# Designing a minibinder against a bacterial S4 domain

The target was a bacterial RNA-binding protein containing an S4 domain, and the sequence used may represent just one domain of it.

Target sequence: MTELKEIFINTETINLDQFLKWSGIFSTGGEAKIAITEGNVKVNGEIETKRSRKLKVSDMVEVNGNRLLVNRR

The binder was a helical minibinder of 79 residues.

Starting design: SDEALLASLSDYLYRVAYDLVSKSDISNDDLLDVLQDLGVAFVKKRLGVSNLDFEMFDAVYQVVDRVVEDIAEERRRNQ

Computed backbone of the complex, before any changes:
């Protein structure tokens, strides 16, 4: 069963790699980069391989059995 | 002050970046990864916290981006 988590940001957008590190899913930047480039990360249901993909409020990121919803405080 | 802290971070990251580039053929992409992790650790240590708030976390990433952009430009000019 996939768990939904809300991840709060204070900016209008955030790069995918920064978001994954901010979420706490990965311990290092290298781990986040590898997950992205190997096709293990989806944004809004589509595999995303570019670490610089910009995310905005309401985007959904899926990785390692987690669904991470981008939200804004 | 946060301004003084980020200036110290910037100085530190430039020194690290130049050292890494001088010792290896590290790619700009790998340099970015290393500096992101070191930058977060540097600020956590100076503030004495286990976790940064979002504003400081984002500020660290902005400093890292600037450093990597400058190093990448300098490397292009020297080819």
């Amino acid at each position: 069963m996939t768990e939904l988590k809300e991840i709060f940001i204070n900016t209008e957008t955030i790069n995918l790699d920064q978001f994954l590190k901010w979420s706490g899913i990965f311990s290092t930047g290298g781990e986040a980069k590898i997950a992205i480039t190997e096709g293990n990360v989806k944004v809004n249901g589509e595999i995303e391989t570019k670490r610089s993909r910009k995310l905005k409020v309401s985007d959904m990121v899926e990785v390692n059995g987690n669904r991470l919803l981008v939200n804004r405080r | 002050s946060d301004e003084a802290l980020l200036a110290s971070l910037s100085d530190y990251l430039y020194r690290v970046a130049y050292d890494l580039v001088s010792k290896s053929d590290i790619s700009n992409d790998d340099l970015l990864d290393v500096l992101q992790d070191l930058g977060v650790a540097f600020v956590k240590k100076r503030l004495g916290v286990s976790n940064l708030d979002f504003e400081m976390f984002d500020a660290v990433y902005q400093v890292v981006d600037r450093v990597v952009e400058d190093i990448a430009e300098e490397r292009r000019r020297n080819q």

The site had two neighboring parts. In one, the target's Ile9, Asn10, Thr11 and Ile14, from a strand and loop, lay beside the helical residues Gln18, Lys21 and Trp22. The binder's third helix faced this surface. The other part was more polar, taking in the target's Asp17, Thr28, Gly29, Gly30, Lys33 and Arg51. The binder's second helix met it with a row of aspartates that also reached Lys21.

All structures and binding outcomes here were computed, and none was measured. Each design was made from the best one so far, called the template, and compared with it.

1. With E55K, the binder was predicted to grip the target far worse. The binder's Glu55, on helix 3, had only grazed the target's Asn10, and lysine made no lasting contact. So small a loss hardly explains the result. The charge reversal may have mattered more, since it added a positive group near a site already carrying lysines and an arginine. The starting design remained the template.

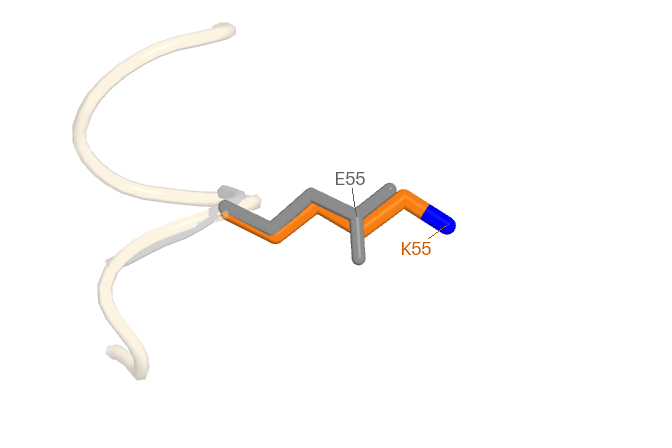
The E55K swap, with no target residue near enough to draw; close-ups show the old side chain in gray, the new one in orange and target residues in blue. Only one of the repeated predictions is pictured each time, with dashes for its possible hydrogen bonds; the discussion ignores those that don't recur across predictions.

2. Where D53G was made, predicted affinity slipped. This binder position, in the loop before helix 3, brushed the target's Trp22 as either aspartate or glycine, and the binder's Glu55 even gained a hydrogen bond to the target's Asn10. Those contacts do not account for the decline. Aspartate often stabilizes the start of a helix, and that support may have been lost. The swap was dropped.

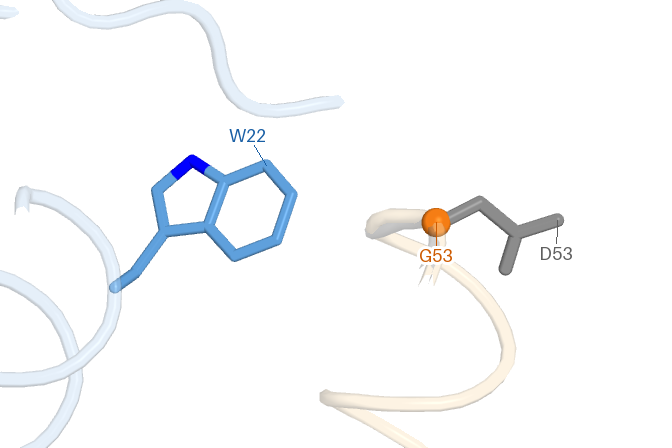
The D53G swap beside the target's Trp22.

3. F54T was tried, and binding fell steeply in the model. The binder's Phe54, on helix 3, had nestled against the target's Ile9, Asn10, Thr11, Ile14 and Trp22. With threonine there, the binder could no longer be placed reliably on the target. A short, polar side chain probably could not fill the space the ring had occupied, and Phe54 stayed.

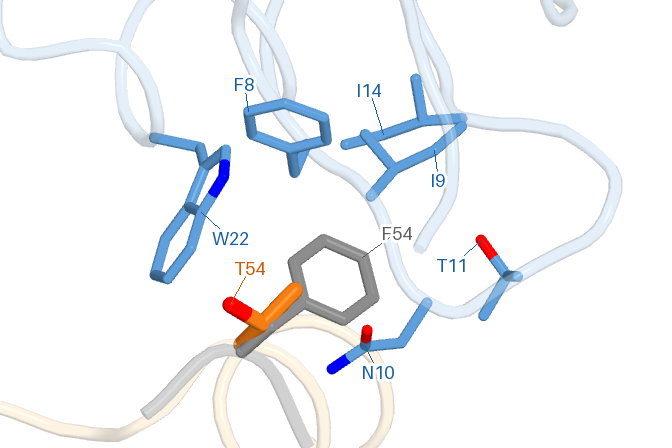
The F54T swap with the target's Phe8, Ile9, Asn10, Thr11, Ile14 and Trp22.

4. For L32Q, the computed binding verdict was unfavorable. The binder's Leu32, on helix 2, had lightly touched the target's Arg51. Glutamine kept that touch and also skimmed the target's Asp17, but formed no steady hydrogen bond with either. It may have given up useful hydrophobic surface without a polar interaction in return. The template did not change.

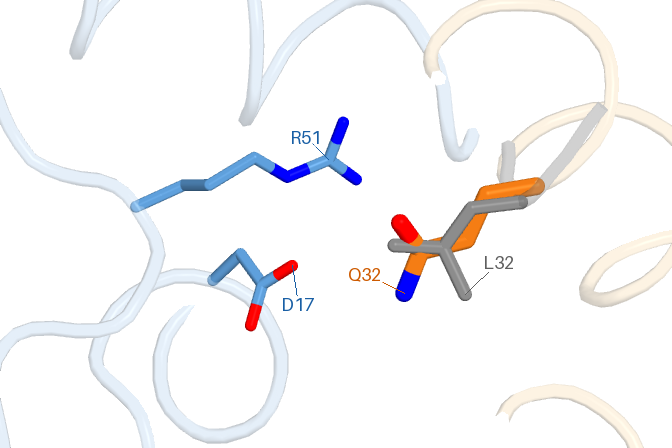
The L32Q swap near the target's Asp17 and Arg51.

5. As far as predicted binding went, Y61M was beneficial. Tyrosine and methionine at this helix 3 position both rested against the target's Gln18, so the visible differences lay elsewhere. The binder's Gln36 gained a hydrogen bond to the target's Asp17 and settled against its Lys21, while the binder's Asp58 lost a hydrogen bond to Gln18. The slimmer, more flexible methionine may have let helix 2 sit closer. This design became the template.

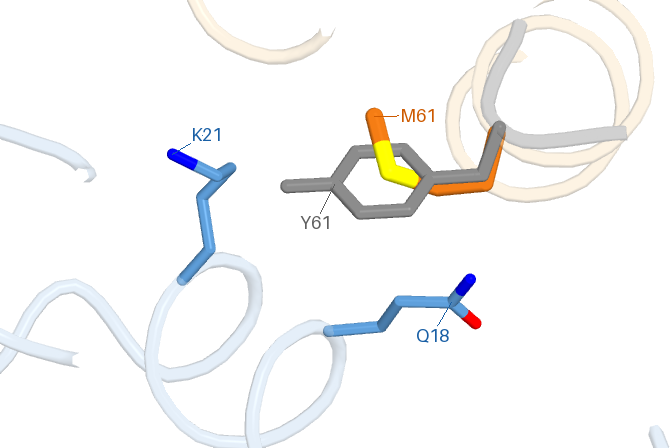
The Y61M swap with the target's Gln18 and Lys21.

6. The F54W variant was set against the template, and its modelled binding was far inferior. Tryptophan met the same target residues as the binder's Phe54 had: Ile9, Asn10, Thr11, Ile14 and Trp22. The partners alone therefore do not explain the loss. Taken with the threonine result, it suggests a space of fairly definite size, which a double ring fitted awkwardly. Phenylalanine was retained.

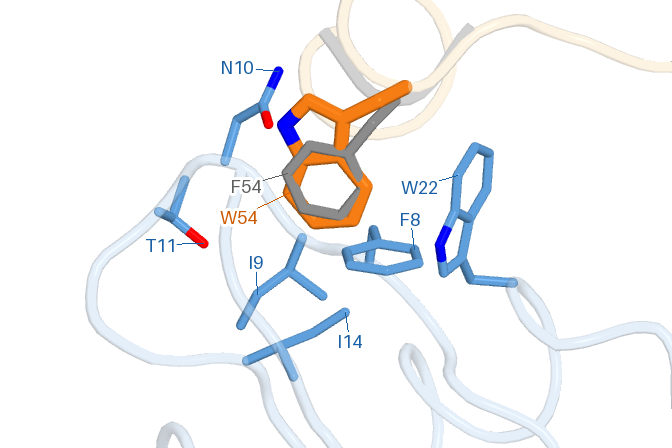
The F54W swap among the target's Phe8, Ile9, Asn10, Thr11, Ile14 and Trp22.

7. With Q36M, the binder was expected to grip the target better. The binder's Gln36, on helix 2, had hydrogen-bonded to the target's Asp17 and leaned on its Lys21. Methionine gave up the bond and lay against both Gln18 and Lys21, and the binder's Val40 also came into contact with Lys21. Glutamine and lysine have hydrocarbon stems beneath their polar tips, and covering those was plausibly worth more than the hydrogen bond. Met36 joined Met61 in the template.

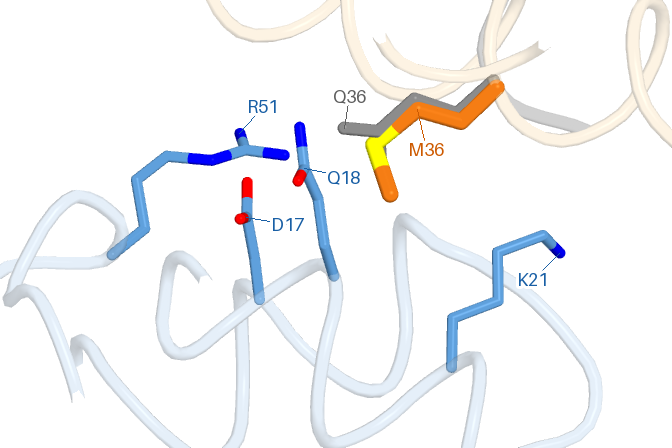
The Q36M swap with the target's Asp17, Gln18, Lys21 and Arg51.

8. Where L9A was made, computed affinity was essentially preserved. The binder's Leu9 belonged to helix 1, and neither it nor alanine had any sustained contact with the target. The position seemed to matter little to the interface, though that says little about its role in folding. The swap was not carried forward.

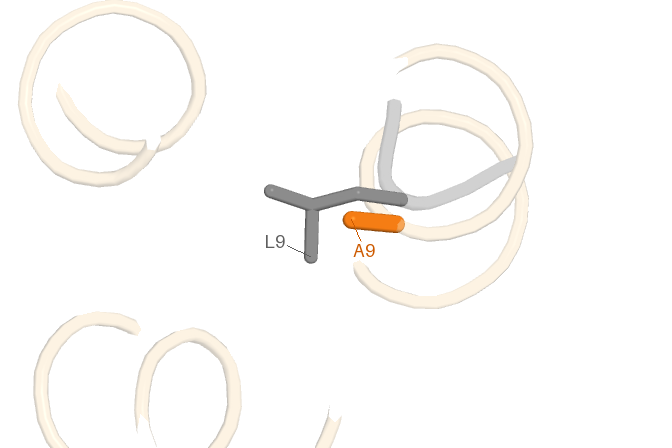
The L9A swap, with no target residue close enough to show.

9. D58Q was tried, and binding dropped, according to the model. By now the binder's Asp58, on helix 3, made only glancing contact with the target's Thr11. The longer glutamine reached Ile14 and Gln18 as well, but just as faintly. The contacts give no clear cause, though the added length may have crowded this edge of the site. The template kept Asp58.

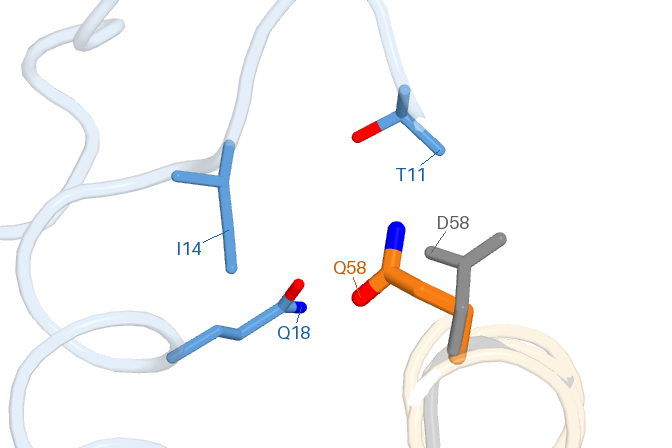
The D58Q swap near the target's Thr11, Ile14 and Gln18.

10. For M36Q and L52E together, the predicted verdict was strongly unfavorable. The binder's restored Gln36 hydrogen-bonded to the target's Asp17 and Arg51 and stayed against Lys21, but lost methionine's packing with Gln18. In the binder's loop, Glu52 lost the light touch Leu52 had made with the target's Trp22. Helix 2 also rearranged its contacts: Asp33 left the target's Gly29, Gly30 and Lys33 for a salt bridge with Lys21, and Asp37 gained a hydrogen bond to the Gly30 backbone. Design 7 suggests that removing methionine contributed, but L52E was never tested alone, so its share is unknown. Neither swap was kept.

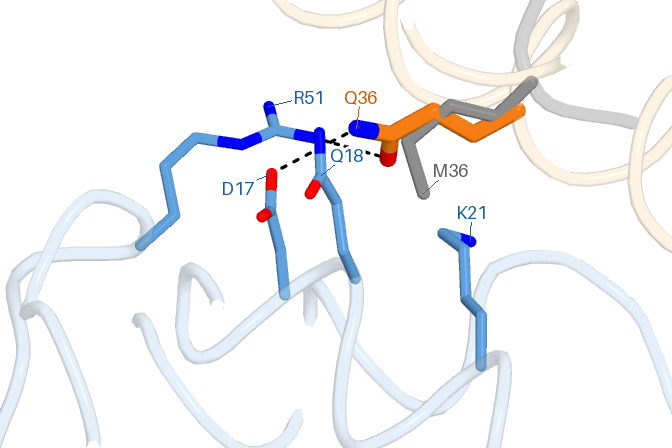
The M36Q swap with the target's Asp17, Gln18, Lys21 and Arg51.

11. In terms of modelled binding, D37W was highly detrimental. The binder's Asp37, on helix 2, had formed a salt bridge with the target's Lys21, sat against Thr28 and hydrogen-bonded to the backbone of Gly29. The tryptophan variant had no dependable bound arrangement. A compact carboxylate can pair with a lysine while accepting a bond from a backbone NH. Tryptophan can do neither, and was probably too bulky as well. Asp37 stayed.

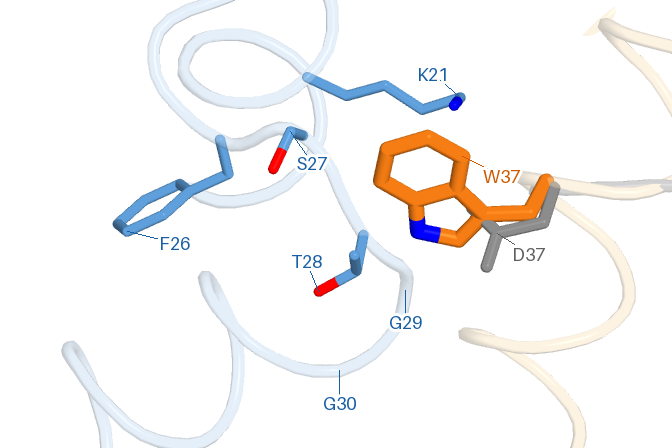
The D37W swap with the target's Lys21, Phe26, Ser27, Thr28, Gly29 and Gly30.

12. Compared with the template, the D33S variant showed superior predicted binding. The binder's Asp33, on helix 2, had pressed against the target's Gly29, Gly30 and Lys33 and formed salt bridges with Lys33 and Arg51. Serine kept just the Gly29 contact and a hydrogen bond to Arg51, so the gain is not obvious from the contacts. Burying a charge is costly, and a small neutral hydroxyl may have suited this close approach better, especially with other binder aspartates nearby. Ser33 entered the template.

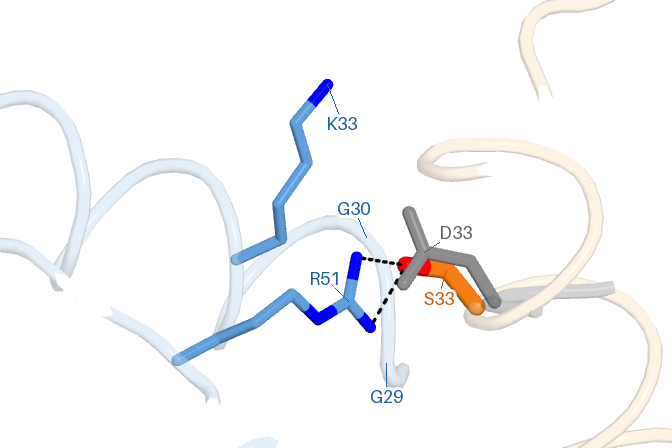
The D33S swap with the target's Gly29, Gly30, Lys33 and Arg51.

13. With F57A, the binder was modelled as gripping the target much worse. The binder's Phe57, roughly a helical turn beyond Phe54, had lain across the target's Gln18, Lys21 and Trp22. With alanine, the model found no convincing way to dock the binder. The ring had likely served as an anchor, covering the tryptophan and the adjacent side-chain stems as a methyl group could not. The swap was discarded.

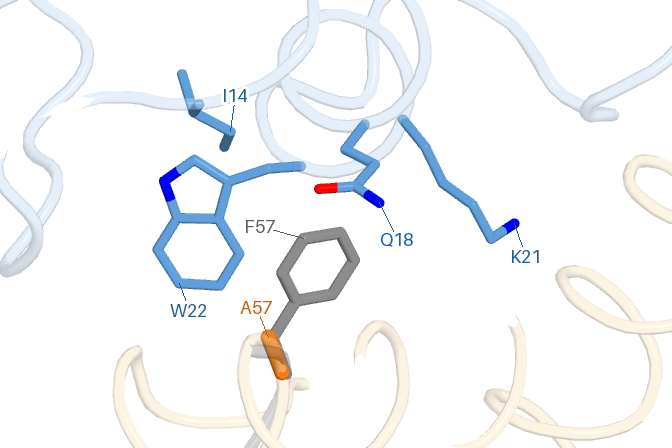
The F57A variant laid onto the earlier design's pose, with the target's Ile14, Gln18, Lys21 and Trp22.

14. Where E3A was made, expected affinity stayed about level. The binder's Glu3, near the start of helix 1, did not engage the target, and neither did alanine. Removing a negative charge away from the interface apparently had little effect. The template was left as it was.

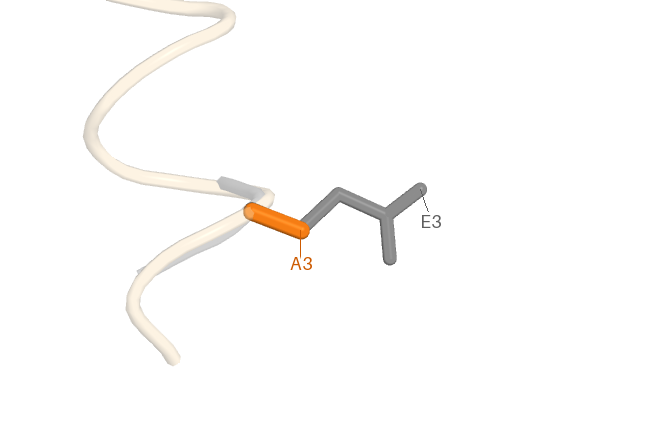
The E3A swap, with no target residue within drawing range.

15. D58A was tried, and binding held roughly steady in the model. Alanine skimmed the target's Thr11 just as the binder's Asp58 had. Since the charge could go without evident cost, the trouble with glutamine in design 9 more likely came from its length. Alanine offered no clear advantage, so Asp58 remained.

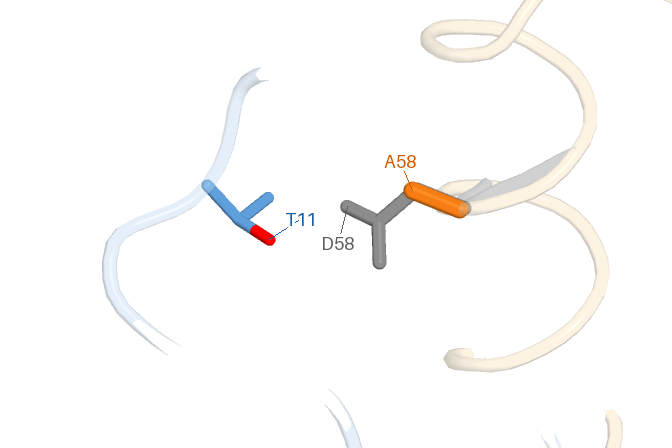
The D58A swap beside the target's Thr11.

16. For the pair V40E and E55D, the computed verdict was favorable. On the binder's helix 2, Glu40 replaced valine's nonpolar contact with the target's Lys21 with a salt bridge. On helix 3, Asp55 hydrogen-bonded to the target's Asn10, which the longer Glu55 had merely brushed. Both changes are chemically sensible, but they arrived together and neither can be credited alone. Both went into the template.

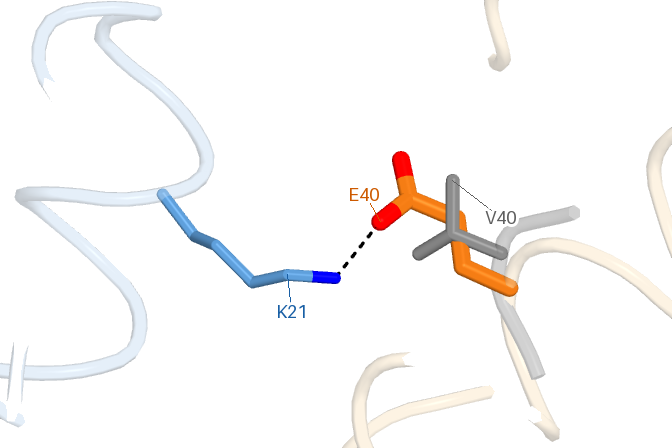
The V40E swap with the target's Lys21.

17. As for predicted binding, F57L was severely detrimental. The binder's Phe57 had covered the target's Gln18, Lys21 and Trp22, and with leucine the binder's placement became uncertain, as it had with alanine. Leucine is sizable and hydrophobic, so greasiness alone seemed insufficient. The position probably needed the reach and flat face of an aromatic ring. Phe57 was kept.

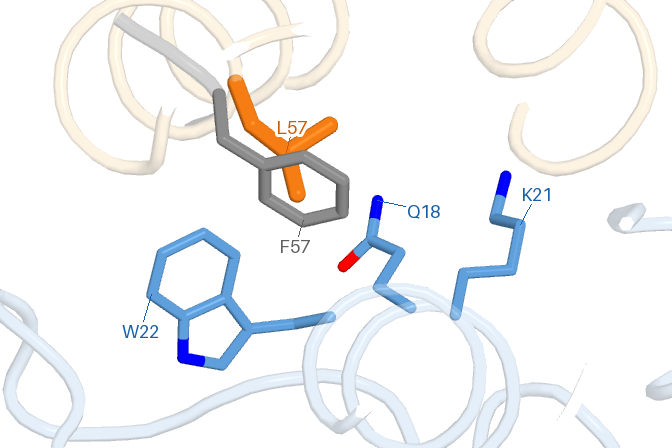
The F57L swap with the target's Gln18, Lys21 and Trp22.

18. Set against the template, the F54L variant had inferior computed binding. Leucine kept the ring's contacts with the target's Ile9, Asn10 and Trp22 but lost Thr11 and Ile14, although the binder's Asp58 now nestled against Thr11. The setback was milder than those from threonine and tryptophan on earlier templates. Leucine appeared to fill only part of a space that phenylalanine matched well, and it was not adopted.

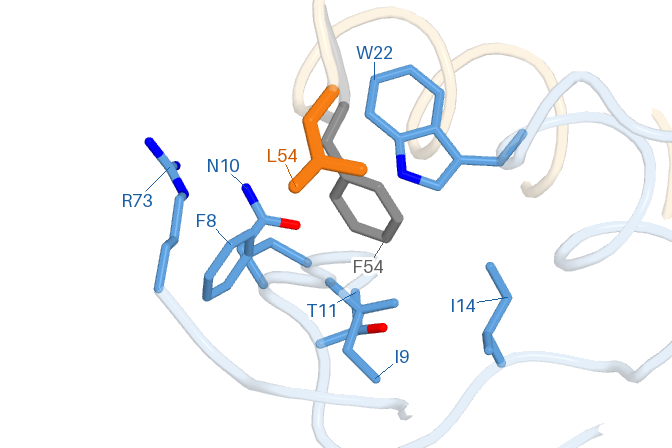
The F54L swap with the target's Phe8, Ile9, Asn10, Thr11, Ile14, Trp22 and Arg73.

19. With D53A, the binder was predicted to grip the target far worse. Alanine grazed the target's Trp22 much as the binder's Asp53 had. Farther away, however, the binder's Asp29 lost its salt bridges to the target's Lys33 and Arg51, along with its packing against Arg51. Since glycine had also fared worse here, the aspartate may have been shaping the loop and helping to align the two binding helices. The swap was set aside.

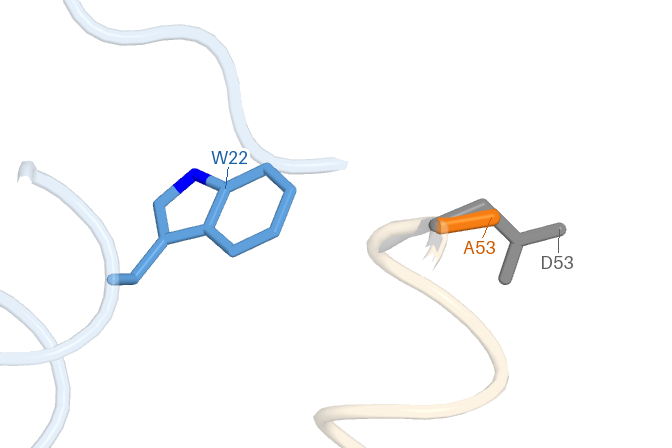
The D53A swap beside the target's Trp22.

The best design overall was design 16, which carried D33S, Q36M, V40E, E55D and Y61M. Its predicted binding was far better than the starting design's, and its interface was modelled with confidence.

Final design: SDEALLASLSDYLYRVAYDLVSKSDISNDDLLSVLMDLGEAFVKKRLGVSNLDFDMFDAVMQVVDRVVEDIAEERRRNQ

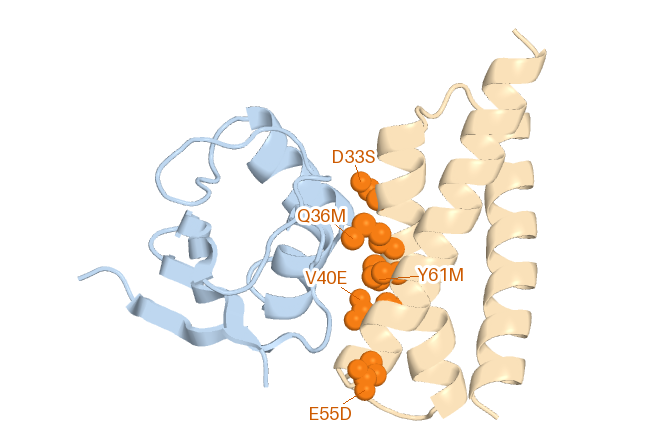
The final complex, with the target in pale blue, the binder in pale orange and the side chains that differ from the start as orange spheres.

So what did this target want from a binder? Above all, the predictions favored two phenylalanines on helix 3. The binder's Phe54 filled the space among the target's Ile9, Asn10, Thr11, Ile14 and Trp22, while its Phe57 covered Gln18, Lys21 and Trp22. Beside them, flexible methionines were preferred at binder positions 36 and 61, both against the target's Gln18, with Met36 also reaching Asp17 and Lys21.

Around that core, the predictions favored well-placed polar groups. The binder's Asp37 paired with the target's Lys21 and the Gly29 backbone, and a small neutral serine at binder position 33 fitted by the target's Gly29 and Arg51. Glu40 facing Lys21 and Asp55 facing Asn10 were favored as a pair. The binder's Asp29 and Asp30 both formed salt bridges with the target's Lys33, and Asp29 with Arg51 too, though neither was ever swapped. Leu32, against the target's Arg51, and Asp53, in the binder's loop, were also worth keeping.

The predictions argued against shrinking either phenylalanine, placing tryptophan at binder positions 37 or 54, putting lysine at 55, using glutamine at 32, 36 or 58, and trimming the side chain at 53. Alanine at binder positions 3, 9 or 58 made little difference.